Shaping a minibinder against an MTH865 family protein

Our target is an MTH865 family protein from Natronomonas, possibly just one domain of it. The site is a mostly helical surface bordered by strand and loop, where nonpolar patches lie among polar and charged side chains.

Here is the target: MTESTSDTEAQLREQFLAAVEDADYPIENEIGVVSALPDGMATRFEAGEFSMSAASIAAHLYTYQEFPYGTPEALVDDLIDGLRAEGLI

And here is the starting binder, 88 residues long: MNILKEAFKAYIKIEKELEKMTSLEELRKVMEKKFEELLPMFIKEGRKNLSSEEFEKNREAFKIVFSALVQEGERLLEKKLAREAANN

Every structure and every verdict on binding here comes from computation, with nothing measured.

The binder presents its first and third helices. From helix 1, K5 and K9 rest against target Y62, F8 covers target A58, A59 and Y62, I12 meets target A59 and H60, and E15 hydrogen-bonds to that histidine. From helix 3, V65 and A68 lie on target M41, L69 sits on target A55, and E72 forms a salt bridge with target R44, which binder R75 also touches. Each step makes a swap in the binder and compares it with the running best, initially this starting design.

1. The K9→Y variant looks, in the prediction, like a far worse binder than the running best. The lysine lies against target Y62, but with tyrosine there is no reliable pose, so we have no new contacts to inspect. Perhaps a rigid ring is harder to accommodate here than a flexible chain.

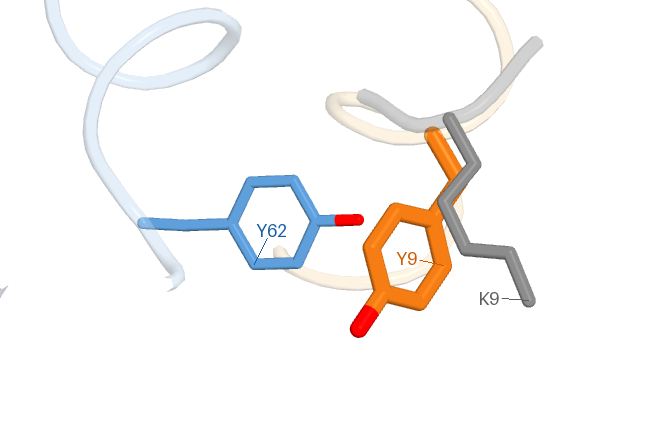
K9→Y near target Y62, with the variant laid onto the starting pose, the old side chain in gray, the new in orange and the target in blue. In every panel, a dashed line is a polar contact in that particular model; some don't hold up in repeat predictions, and the text doesn't count them.

2. With K5→E, the modelled complex holds about as well as before. Glutamate still leans on target Y62, although it brings a negative charge close to target E30. The retained packing may matter more than the charge at this stage. We keep the lysine.

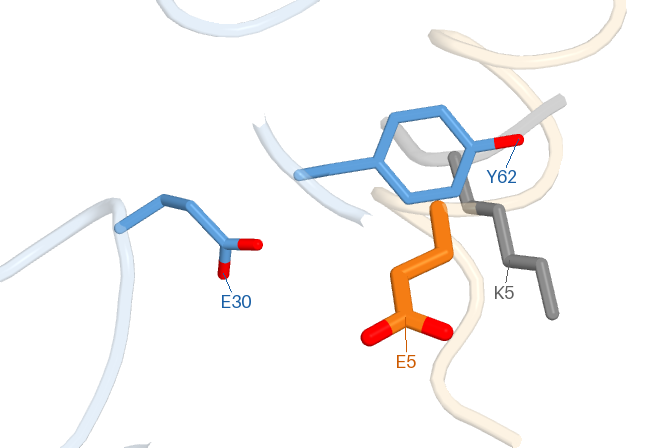
K5→E with target E30 and Y62.

3. V65→A seems to leave predicted affinity intact. Valine sits against target M41, whereas the shorter alanine only grazes it. Apparently this design can spare some nonpolar bulk here, but nothing is gained, and valine stays.

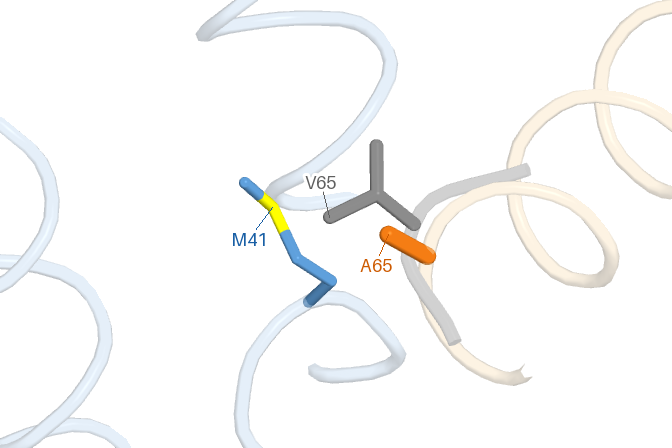
V65→A with target M41.

4. F66→W against the running best: predicted to be far stronger. Neither ring, on helix 3, makes lasting contact with the target. The gains come over on helix 1, where L4 and K5 now reach target E30 and Y11 reaches target A59. One inference is that the larger ring adjusts the binder's internal packing and so presents helix 1 more favorably. This becomes the running best, and W66 carries forward.

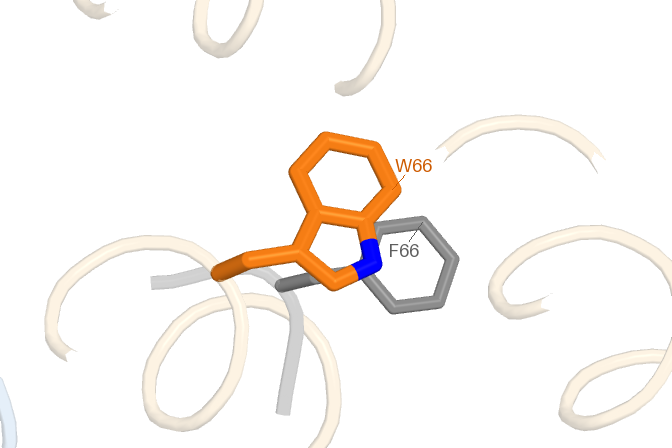
F66→W, with no target residue near enough to draw.

5. The model suggests that V65→T leaves affinity lower than before. Threonine has nearly valine's shape and still rests on target M41, yet binder K5 loses target E30 and binder A68 loses target A42. Since alanine is tolerated in the starting design, the trouble may be a hydroxyl beside a greasy methionine, though the two swaps are made in different backgrounds.

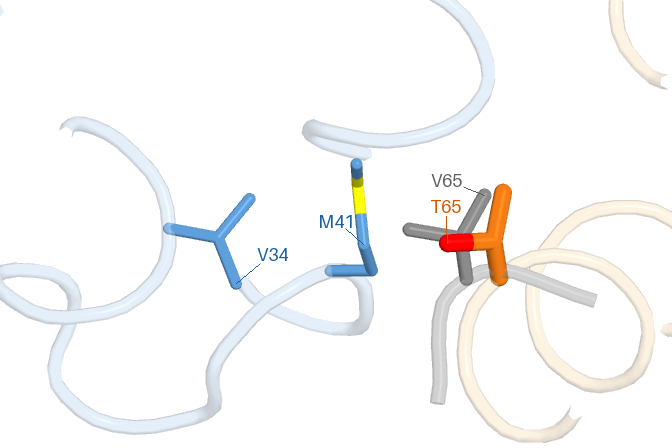
V65→T with target V34 and M41.

6. The L4→M variant is expected to bind worse than the running best. Leucine fits against target E30 and I31, while methionine merely brushes I31. Binder K5 and A68 also come away from target E30 and A42, respectively. A compact, branched side chain probably seats the start of helix 1 better than a long, flexible one.

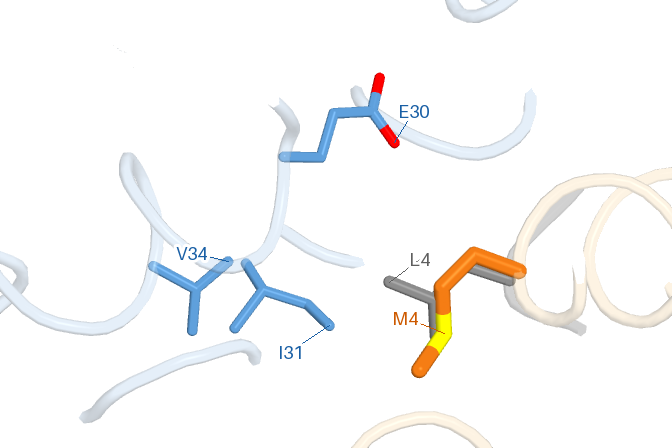
L4→M with target E30, I31 and V34.

7. Owing to L69→M, the computed complex weakens sharply. Leucine's contact with target A55 dwindles to a faint touch. Binder F8 picks up target E30 and M41, but binder L4, N58 and V65 lose target E30, I31 and M41, respectively. That pattern suggests that the binder shifts when leucine's shape is missing, and that the new contacts do not compensate.

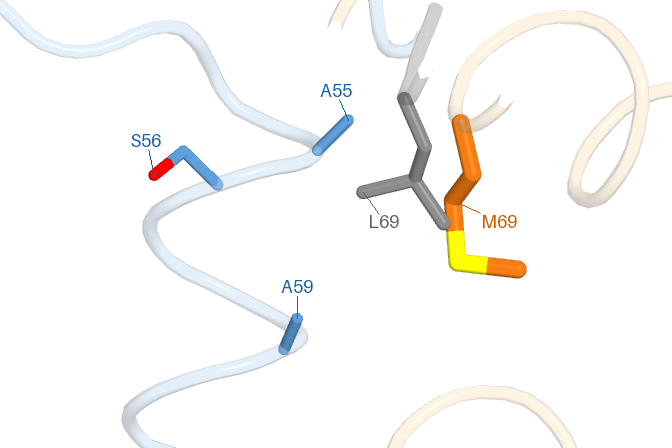
L69→M with target A55, S56 and A59.

8. F8→W seems to diminish predicted affinity greatly. Tryptophan keeps phenylalanine's partners, target A58, A59 and Y62, and extends to target M41. Meanwhile binder L4 and K5 leave target E30, and binder N58 leaves target I31. The bigger ring may prop that end of the interface open, so a residue can touch more while the whole binder fits less well.

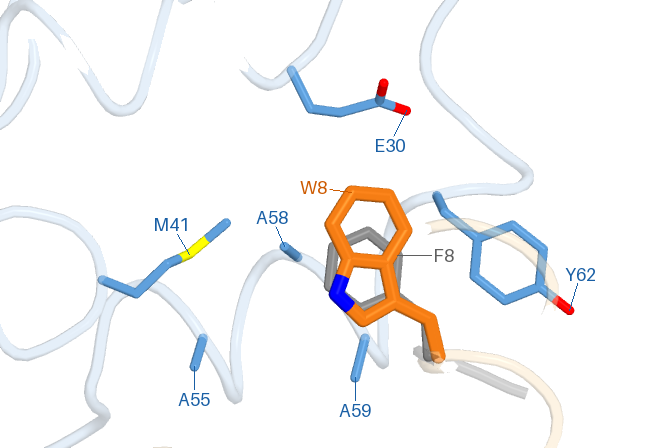
F8→W with target E30, M41, A55, A58, A59 and Y62.

9. Y11→L compared with the running best: far weaker in the prediction. Tyrosine lies against target A59, and with leucine no dependable pose emerges. The ring may support the binder's own structure as well as touching the target, but the contacts cannot settle that.

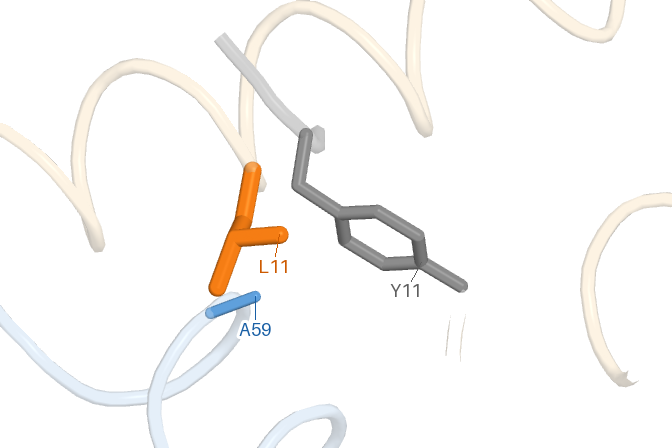
Y11→L with target A59.

10. The model suggests that R75→K leaves affinity much lower than before. Like arginine, lysine lies against target R44, positive charge beside positive charge. Elsewhere, binder K5 loses target E30 and binder A68 loses target A42. Arginine's flat, delocalized end may sit against another arginine more comfortably than lysine's concentrated charge does, although the local contacts show no difference.

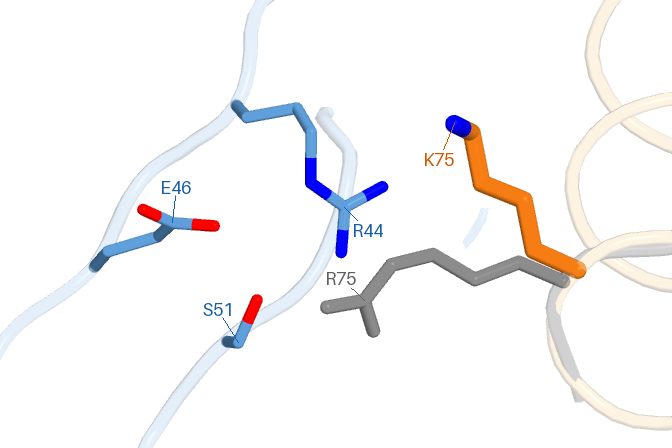
R75→K with target R44, E46 and S51.

11. The A61→S variant is predicted to be a much poorer binder than the running best. Both residues only skim target I31. Binder F8 gains target E30, but binder L4, N58 and A68 lose target E30, I31 and A42, respectively. Serine is more polar and less helix-friendly than alanine, which might unsettle this spot; its own contact does not explain so large a drop.

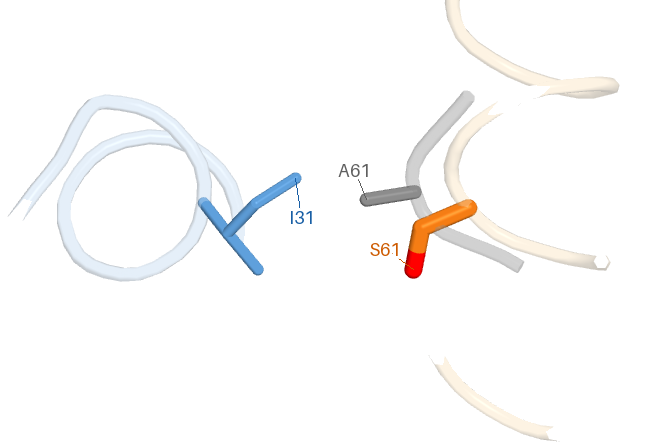
A61→S with target I31.

12. With L69→Y, the modelled complex weakens greatly. Tyrosine keeps leucine's contact with target A55, hydrogen-bonds to its backbone and reaches target A59. Binder F8 also gains target E30, yet binder N58 parts from target I31 and binder A68 from target A42. Taken with the methionine result, this suggests that leucine's size and shape matter more here than an added hydrogen bond.

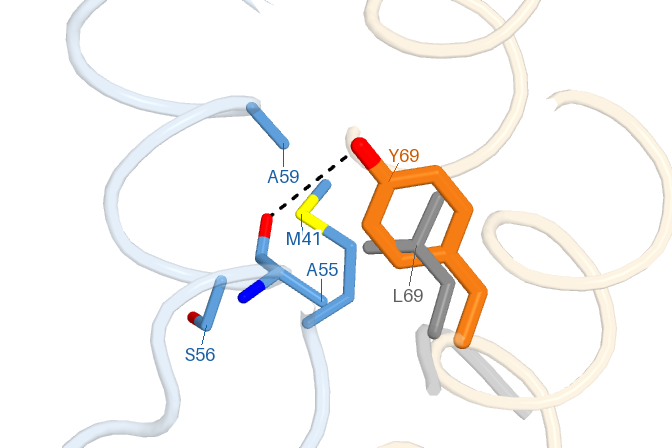
L69→Y with target M41, A55, S56 and A59.

13. N2→Q appears to cut predicted affinity severely. Asparagine, in the loop before helix 1, hardly meets target E30, and glutamine has no persistent target contact. Close by, binder L4 loses target E30 and I31, and binder K5 loses E30 too. Asparagine often caps the start of a helix, a job glutamine does poorly, so the swap may loosen the turn that carries those residues.

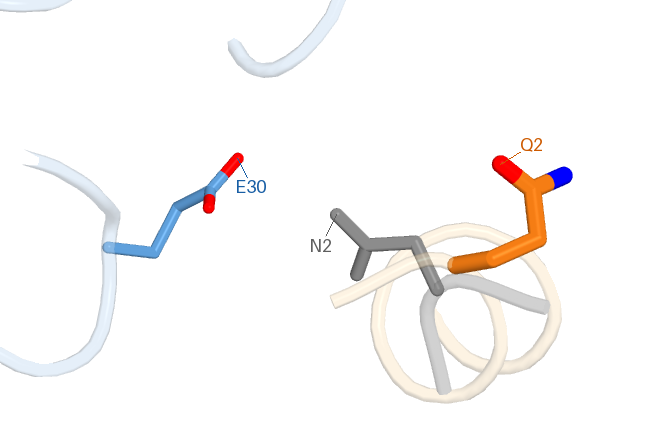
N2→Q with target E30.

14. K9→Y, now in the W66 background, against the running best: weaker by prediction. This time there is a pose, and both lysine and tyrosine only graze target Y62. The ring adds no useful packing, while binder L4 and K5 lose target E30. As in step 1, it may disturb how helix 1 sits.

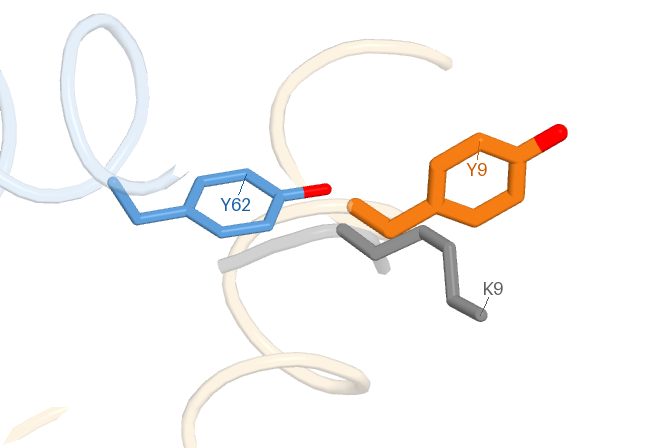
K9→Y in the W66 background, with target Y62.

15. The model suggests that R75→Y leaves affinity higher than before. Tyrosine still lies against target R44, sheds the like-charge pairing and hydrogen-bonds to target S51. Binder I64 gains target V34 and binder E72 gains a hydrogen bond to target S56, though binder Y11 loses target A59. A neutral aromatic face plausibly suits the target's arginine, which also fits lysine's poor showing. This is the new running best, carrying W66 and Y75.

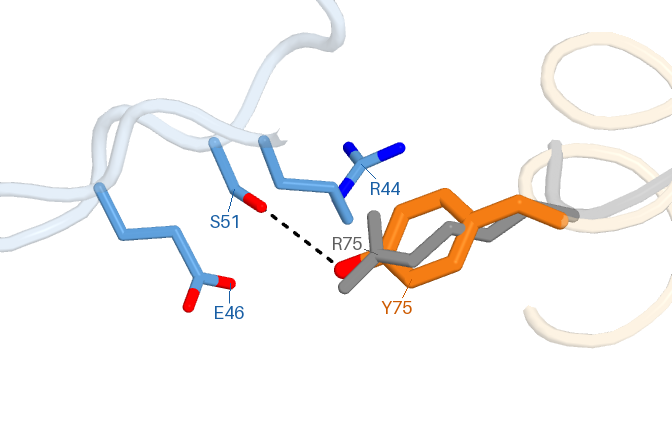
R75→Y with target R44, E46 and S51.

16. The K9→Q variant is predicted to bind neither better nor worse than the running best. Where lysine only brushes target Y62, glutamine rests on it and forms a hydrogen bond. A flexible polar chain seems acceptable here, but the bond may do little more than replace one to water. Lysine stays.

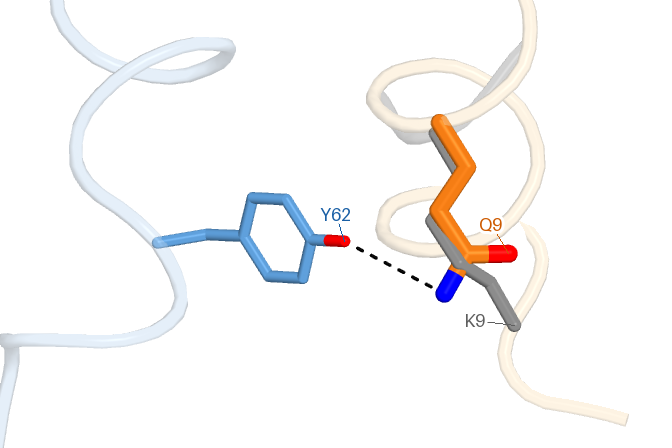
K9→Q with target Y62.

17. With A85→K, the computed complex stays much as it was. Neither residue, near the far end of helix 3, keeps contact with the target, so the added charge probably faces solvent. We retain alanine.

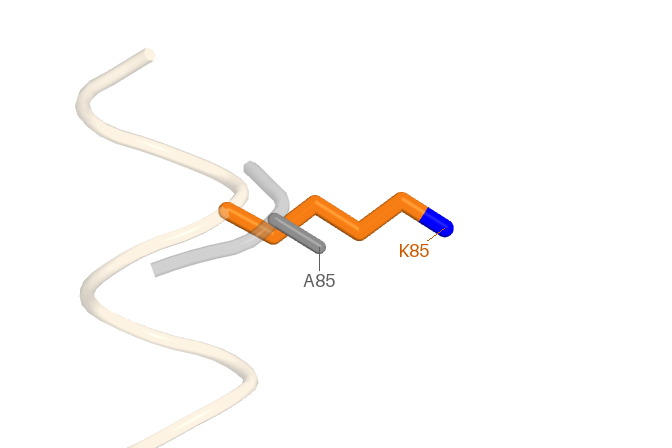
A85→K, with no target residue near enough to draw.

The best design overall comes from step 15 and carries F66→W + R75→Y. It is predicted to bind far better than the start, with a confidently modelled interface.

Its sequence is: MNILKEAFKAYIKIEKELEKMTSLEELRKVMEKKFEELLPMFIKEGRKNLSSEEFEKNREAFKIVWSALVQEGEYLLEKKLAREAANN

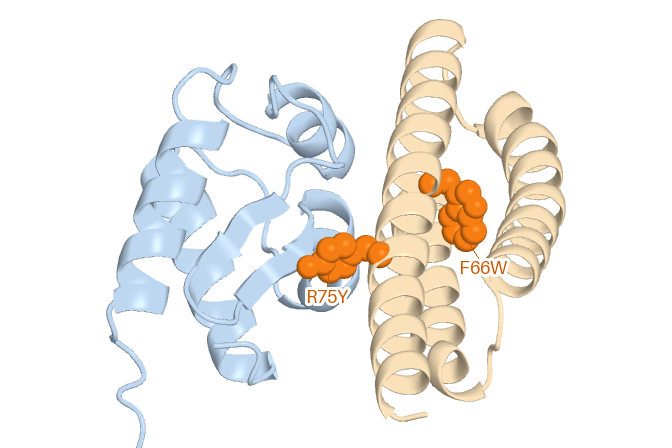
The final complex, with the target in pale blue, the binder in pale orange and the side chains that differ from the start as orange spheres.

So what does this target want? On binder helix 1, the predictions favor leucine at position 4 against target E30 and I31, and phenylalanine at 8 over target A58, A59 and Y62. Binder K5 finishes in a salt bridge with target E30, a contact zone often lost in the poorer variants. Binder I12 and E15, never varied, hold target H60.

On helix 3, they favor small to medium nonpolar side chains facing target I31, V34, M41 and A42, as binder A61, I64, V65 and A68 provide, with leucine at 69 on target A55. Binder E72, also never varied, pairs with target R44 and hydrogen-bonds to target S53 and S56. Beside it, tyrosine at 75 is preferred to a positive charge, meeting target R44 and S51.

The predictions also favor binder residues with little or no direct contact in the final complex: tryptophan at 66, asparagine at 2 and tyrosine at 11. They argue against tyrosine at 9 or 69, tryptophan at 8, methionine at 4 or 69, lysine at 75, and hydroxyls at 61 or 65. Above all, they favor keeping both helices seated over winning an extra contact for a single side chain.